Mutating a minibinder against an actinomycete UPF0225 protein

The target was UPF0225 protein SAMN05421806_103366 from Actinomycetes, or possibly one domain of it: MSRRPKRRAQQPAAQRTPAPPVTAASPCPCGRGNPYGECCGRLHSGAEKAAAPEELMRSRYAAFVVRDEPYLLRTWHPDTRPPGVDFSPGLRWTGLEIEATSEGTAFHGTGTVTFRARYIDAGVLGELHERSRFERVDGAWVYVDGDFLD

The starting design was a 68-residue minibinder: MKKLKKELRKKLRELLEKYPHMLHTAYILGQRFFLELAKEEGVSQKEAKKIVKKIFKEVKKELKKEKQ

Co-folded model of the target and the binder:
């Protein structure tokens, strides 16, 4: 009796293995497909600043993924900056979708980004739908606050 | 269900006062709280998430009016 090779059923990788760490060569968590080191990592290292609210939003999302608290705090408007960032141990970010932007050009001091950020928290899928407000402070874009949408 | 929603509102006010500019933190912690409570009462996860989204927006709006 020959043994049947039975590897037809696949287990979802996300439920059985931890996500690999993000390195400079990894796809950037922001979802643009570029390597992290050439994408949001440039901003996290301080080599460059975000040119617009959308780029800042993508880089802050990536910072939540890689747990870069110093980057998050320094890109927060001073009036709304929290004393620290809560990185819940059971929370993993699973995707970002930018839906719309308004203003935020070189001629504007303010701008907004509307997005959906998807996550798994303690095994439960979730989604944030937010319109975030951004301001230019001392020549750099920073996050102010936002409102949740339907 | 009325008691569950009242407990959620109380928790979300607490979280939004603690995290006034970290909306994702307040939302996710509030949802985690309510999903455990709702599970004990036999409310589906889908329905519980819907309730959290609605009440979070209501509480945030209420707190904004109180600060005017």
């Amino acid at each position: 009796m020959s043994r049947r090779p039975k590897r037809r059923a696949q287990q979802p990788a996300a439920q059985r293995t931890p996500a690999p760490p993000v390195t400079a060569a990894s796809p950037c968590p922001c979802g643009r497909g570029n390597p992290y080191g050439e994408c949001c990592g440039r901003l996290h290292s301080g080599a460059e600043k975000a040119a617009a609210p959308e780029e800042l939003m993508r880089s802050r999302y990536a910072a939540f993924v890689v747990r870069d608290e110093p980057y998050l705090l320094r890109t927060w408007h001073p009036d709304t900056r929290p004393p620290g960032v809560d990185f819940s141990p059971g929370l993993r970010w699973t995707g970002l979708e930018i839906e719309a932007t308004s203003e935020g050009t070189a001629f504007h001091g303010t701008g907004t980004v509307t997005f959906r950020a998807r996550y798994i928290d303690a095994g439960v899928l979730g989604e944030l739908h937010e319109r975030s407000r951004f301001e230019r402070v001392d020549g750099a874009w920073v996050y102010v606050d936002g409102d949740f949408l339907d | 269900m009325k008691k569950l929603k009242k407990e959620l509102r109380k928790k979300l006010r607490e979280l939004l006062e603690k995290y006034p500019h970290m909306l994702h933190t307040a939302y996710i912690l509030g949802q985690r709280f309510f999903l455990e409570l709702a599970k004990e009462e036999g409310v589906s996860q889908k329905e519980a998430k819907k309730i959290v989204k609605k009440i979070f927006k209501e509480v945030k709006k209420e707190l904004k009016k109180e600060k005017q």

The site combined aromatic and aliphatic target residues, including Phe64, Leu91, Trp93, Tyr119, Leu128 and Phe148, with acidic ones such as Asp86, Asp121 and Asp150. The binder met it with its second helix, the preceding loop and its third helix. All structures and outcomes here were computed, and none was measured. Each trial was built on and compared with the baseline, the best design up to that point.

Trial 1 made I28D in the second helix, where Ile28 lay against target Leu91, Trp93, Tyr119 and Asp121. Predicted binding deteriorated sharply, and the binder could not be placed reliably. A carboxylate was probably costly to bury among greasy side chains and beside another acid.

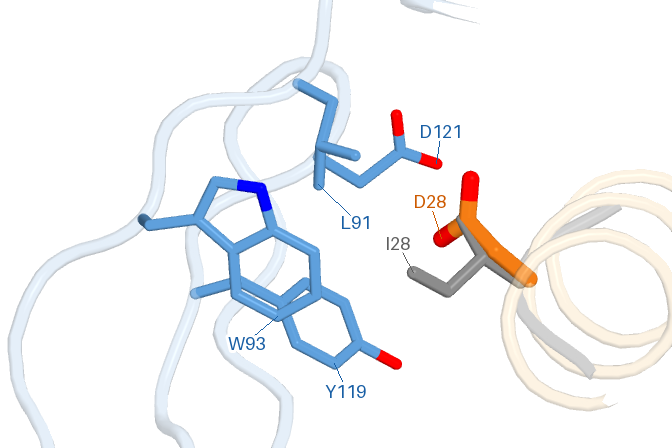
I28D overlaid on the baseline pose near target Leu91, Trp93, Tyr119 and Asp121, with the old side chain gray, the new one orange and target residues blue. Dashes in these pictures mark polar contacts in a single prediction; the text counts only contacts that most of the models share.

Trial 2 put I28Q into the same pocket. Basically, this pushed modelled binding far downward, again leaving the pose uncertain. Glutamine is neutral, so charge alone seemed insufficient to explain the position's sensitivity.

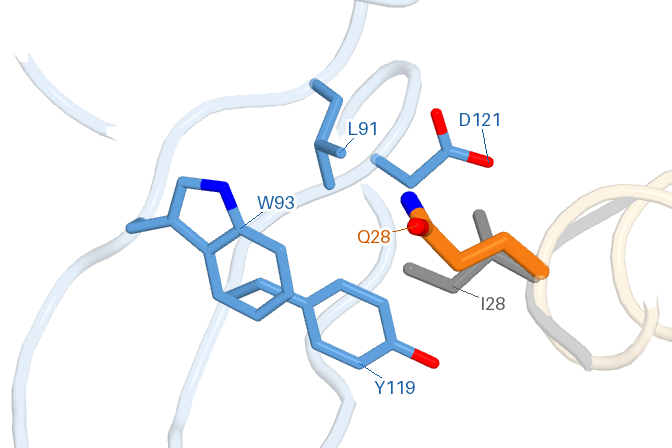
I28Q overlaid on the baseline pose near target Leu91, Trp93 and Tyr119.

Trial 3 made Y27S+K57R. Binder Tyr27 rested on target Leu128 and Phe148, while Lys57, in the third helix, formed a salt bridge with target Asp150. Predicted affinity turned out much lower, with no dependable pose. Losing the ring's packing was a plausible cause, but the mutations were not separated.

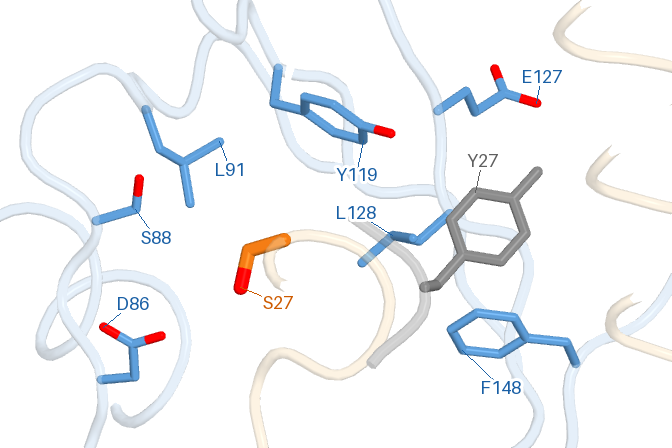
Y27S overlaid on the baseline pose near target Leu128 and Phe148.

Trial 4 made I28Y, replacing the isoleucine beside target Leu91 and Trp93 with an aromatic residue. Computed binding deteriorated greatly, and no trustworthy complex emerged. Tyrosine may have been too bulky for the space.

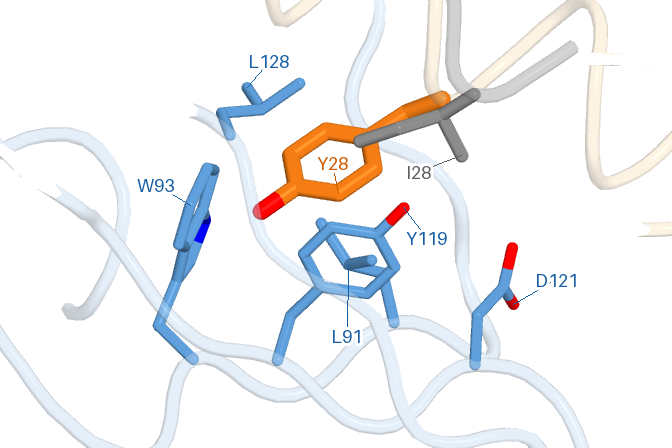
I28Y with target Leu91, Trp93, Tyr119 and Leu128.

Trial 5 made H24W+T25K early in the second helix. His24 touched target Phe64 and Trp93, and Thr25 touched target Asp86. The pair pushed predicted binding upward and entered the baseline. Trp24 kept both aromatic neighbours and reached target Leu91, while Lys25 formed a salt bridge with Asp86 and a hydrogen bond to its backbone. The larger ring, the complementary charge or both could have helped.

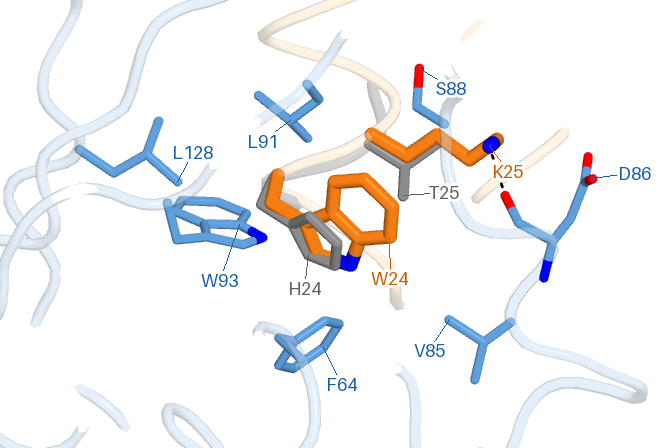
H24W+T25K with target Phe64, Asp86, Leu91 and Trp93.

Trial 6 made L23N+W24D. Binder Leu23 lay on target Phe148, and Trp24 on target Phe64, Leu91 and Trp93. Modelled affinity turned out far lower. The binder adopted a different pose, with Asn23 hydrogen bonded to target Asp86 and Asp24 against target Phe64 and Trp76. Removing two adjacent hydrophobic side chains probably unseated the helix.

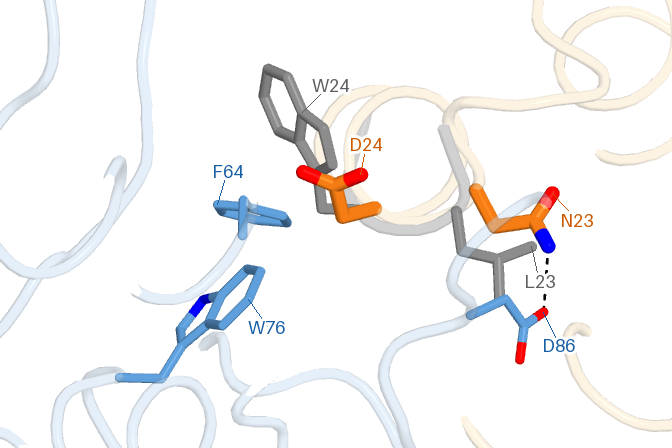
L23N+W24D with target Phe64, Trp76 and Asp86, the earlier binder overlaid on the new pose.

Trial 7 made K25V, replacing the lysine paired with target Asp86. Predicted binding deteriorated severely. Val25 only grazed Asp86, which instead took a hydrogen bond from binder Tyr19. Valine's side chain offers neither charge nor hydrogen bonds, which likely loosened the hold on this target loop.

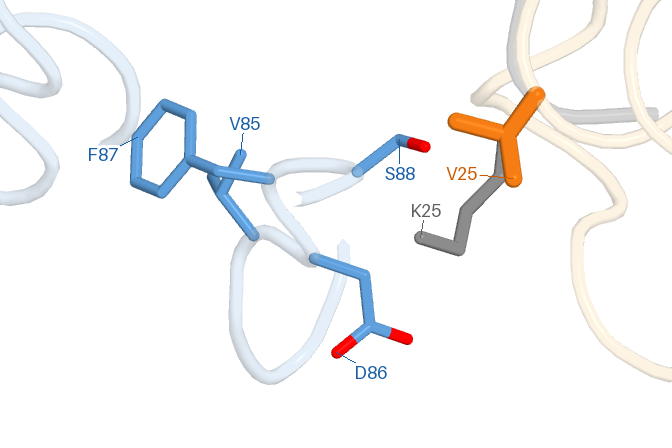
K25V with target Val85, Asp86, Phe87 and Ser88.

Trial 8 made K25F+R32P. Binder Lys25 engaged target Asp86, while binder Arg32 formed a hydrogen bond with target Ser88 and a salt bridge with Asp121. The pair drove expected binding steeply downward, and the binder's position was unresolved. Both positive charges were gone, and proline may also have distorted the second helix.

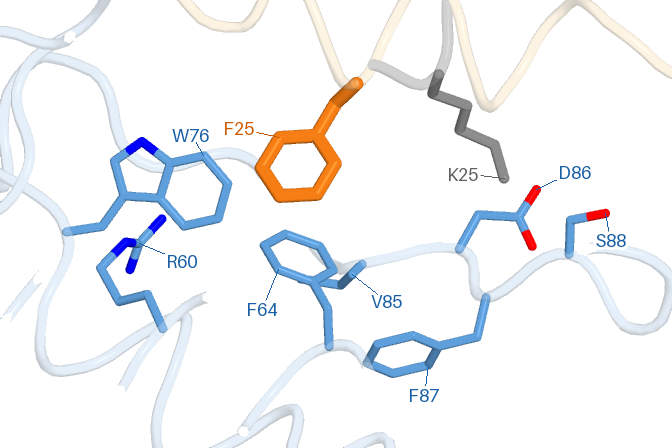
K25F with target Val85, Asp86, Phe87 and Ser88.

Trial 9 made I28M+K57N, changing the isoleucine in the target's Leu91 and Trp93 pocket and the lysine paired with target Asp150. Predicted affinity came out much lower. Met28 touched target Leu91 and Tyr119 but no longer Trp93 or Asp121, Asn57 merely brushed target Phe148, and binder Arg32 lost its bond to Ser88. The pocket may have preferred isoleucine's compact, branched shape, although either mutation could have been responsible.

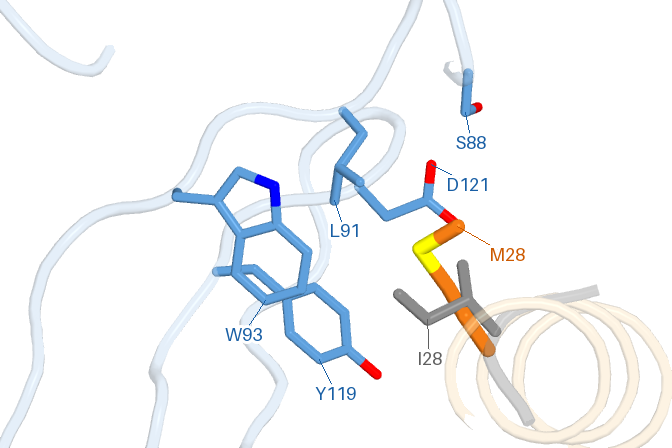
I28M with target Ser88, Leu91, Trp93 and Tyr119.

Trial 10 made K25Y+Y27R, where Lys25 held target Asp86 and Tyr27 covered target Leu128 and Phe148. Modelled binding deteriorated. Tyr25 leaned on target Asp86 and Ser88 without polar bonds. Arg27 kept Phe148 and formed a salt bridge with target Asp150, while binder Gln31 lost its hydrogen bond to target Tyr119. The new bridge apparently did not repay the losses.

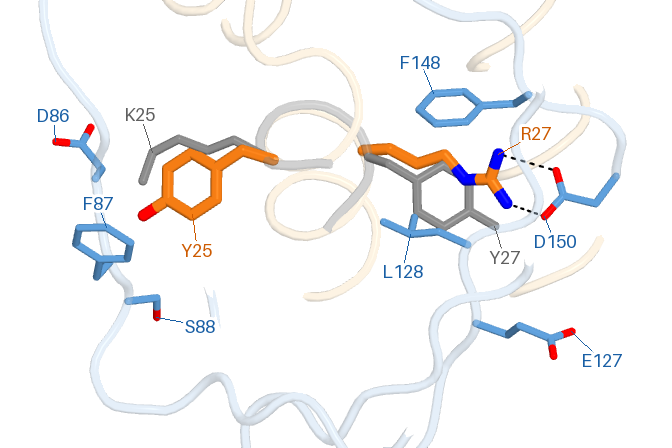
K25Y+Y27R with target Asp86, Ser88, Phe148 and Asp150.

Trial 11 made K25Y alone, again opposite target Asp86. This pushed predicted binding far downward. Tyr25 again lay on Asp86 and Ser88, while binder Met22, Leu23 and Trp24 lost contact with target Pro82, Phe148 and Leu91, respectively. Packing seemed a poor substitute for lysine's polar bonds. The milder loss in trial 10 suggested that Y27R had partly compensated.

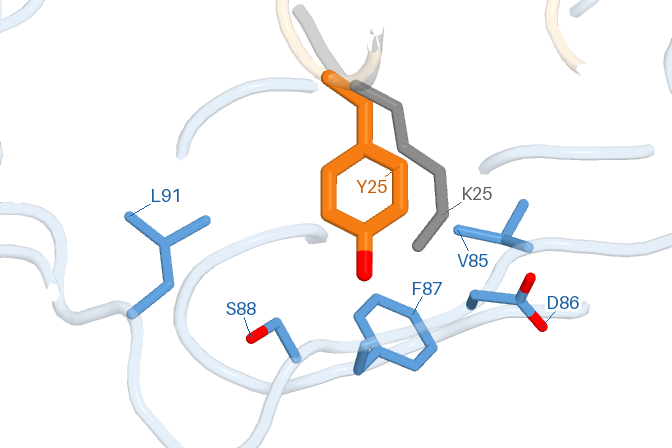
K25Y with target Asp86, Ser88 and Leu91.

Trial 12 made F56L in the third helix, where Phe56 met target Phe148. Computed affinity turned out lower. Leu56 still touched Phe148, so the contacts alone did not explain the result, though two aromatic rings may have fitted together better.

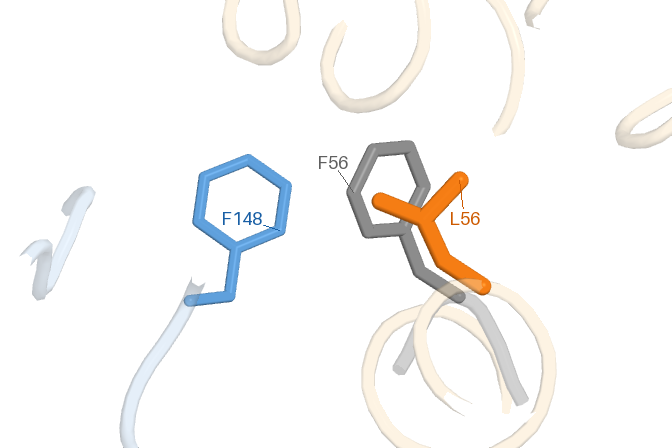
F56L with target Phe148.

Trial 13 made K25H+K57L, replacing the lysines paired with target Asp86 and Asp150. Predicted binding remained comparable, and the baseline was kept. His25 touched Asp86 and hydrogen bonded to target Ser88, while Leu57 settled against target Phe148 and Asp150. A different polar bond to the loop, extra packing at position 57 or both may have offset the lost salt bridges.

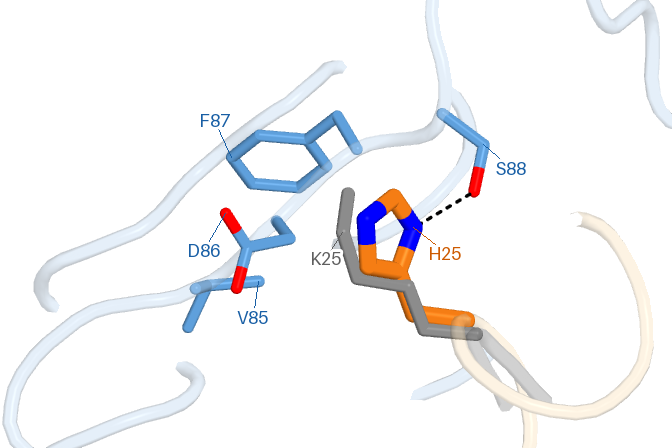
K25H with target Asp86, Phe87 and Ser88.

Trial 14 made M22Q in the binder's loop, where Met22 touched target Trp76, Pro82 and Val85. This moved modelled binding upward, and it joined the baseline. Gln22 kept Trp76 and Pro82 and hydrogen bonded to the backbone of target Gly84. Binder His21 gained a hydrogen bond to target Asp145, and binder Arg32 one to the backbone of target Pro89. Glutamine probably preserved much of methionine's reach while adding a useful polar tip.

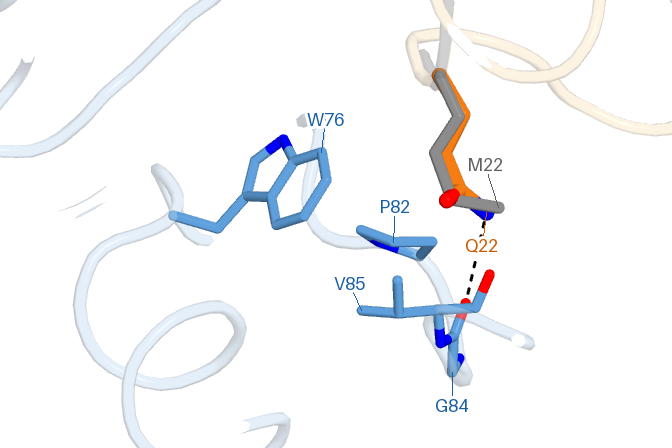
M22Q with target Trp76, Pro82, Gly84 and Val85.

Trial 15 made W24D+L35I. Binder Trp24 contacted target Phe64, Val85, Leu91 and Trp93, and Leu35, further along the helix, touched target Val124. Expected affinity turned out far lower. Ile35 kept Val124, but Asp24 touched only target Leu128, and the newly gained bonds from binder His21 and Arg32 disappeared. Loss of the large ring was the likelier cause, though W24D was not tested alone.

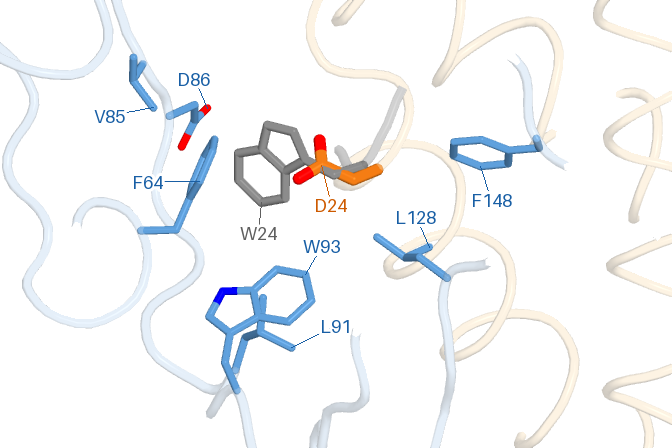
W24D with target Phe64, Leu91, Trp93 and Leu128.

Trial 16 made L23N+K57V. Binder Leu23 lay against target Gly146 and Phe148, and Lys57 paired with target Asp150. Predicted binding improved, and both mutations entered the baseline. Asn23 kept Phe148 and hydrogen bonded to target Tyr143 and Asp145, while Val57 nestled against target Phe148, Leu149 and Asp150. Binder Lys53 gained a salt bridge with target Glu127, although binder Gln22, Arg32 and Lys60 lost their links to target Gly84, Pro89 and Asp147, respectively. Either the new polar bonds or the new packing could have supplied the gain. Since L23N was accommodated here, the loss in trial 6 probably owed more to W24D.

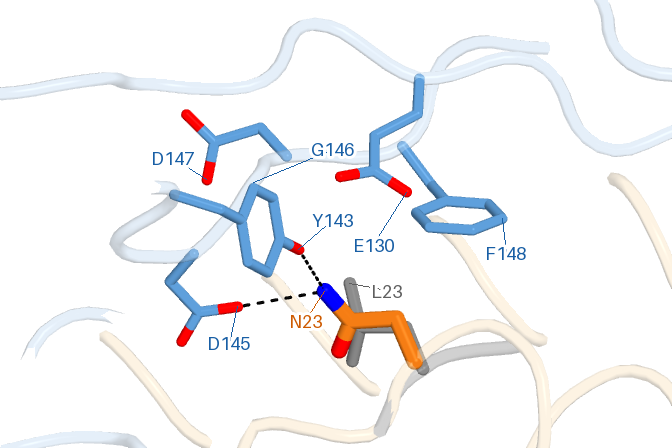
L23N with target Tyr143, Asp145, Gly146 and Phe148.

Trial 17 made W24F+K60N. In this baseline, binder Trp24 sat among target Met57, Phe64, Trp93, Phe115, Ala117 and Leu128 and hydrogen bonded to Glu130. Binder Lys60 paired with target Asp145 and bonded to the Gly146 backbone. The mutations pushed computed binding far downward. Phe24 lay against target Leu91, Trp93, Tyr119 and Leu128, and Asn60 scarcely reached target Phe148. Phenylalanine lacks tryptophan's size and ring NH, and asparagine lacks lysine's length and charge, so both may have contributed.

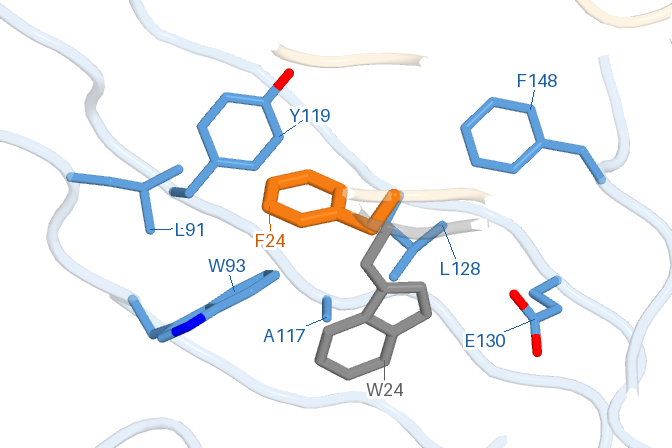
W24F with target Leu91, Trp93, Tyr119, Leu128 and Glu130.

The best design came from trial 16, carried M22Q+L23N+H24W+T25K+K57V, and was predicted to bind far better than the start, with a confidently modelled interface: MKKLKKELRKKLRELLEKYPHQNWKAYILGQRFFLELAKEEGVSQKEAKKIVKKIFVEVKKELKKEKQ

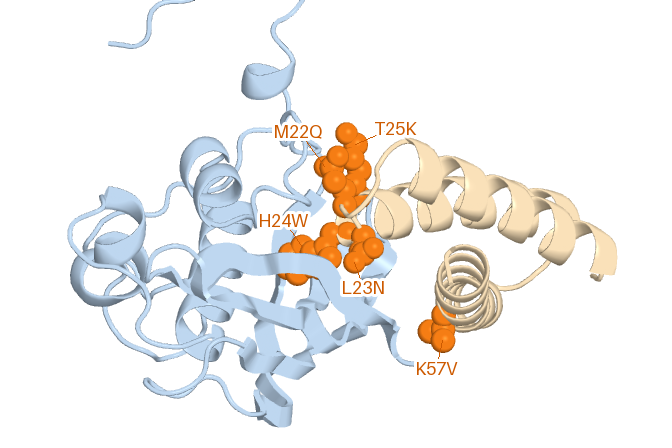
The whole final complex, with the target pale blue, the binder pale orange and side chains that differ from the start as orange spheres.

For this target, the predictions favored a hydrophobic centre with closely specified shapes. Binder position 24 did best with tryptophan beside target Phe64 and Trp93, and position 28 with isoleucine against target Leu91, Trp93 and Tyr119. Around target Phe148, the preferred binder offered aromatic Tyr27 and Phe56 and a small hydrophobic residue at 57.

Around that centre, the predictions favored polar partners: binder Lys25 for target Asp86, Gln22 beside target Trp76 and Pro82, and Asn23, introduced together with Val57, for target Tyr143 and Asp145. Binder Arg32 and Lys60 met further target acids, though neither was tested alone. The predictions disfavored polar or bulky replacements at 28, leucine at 56, side chains at 25 that made no polar bond to the target loop, and combinations that shrank the ring at 24, stripped position 27 down to serine or put proline into the second helix.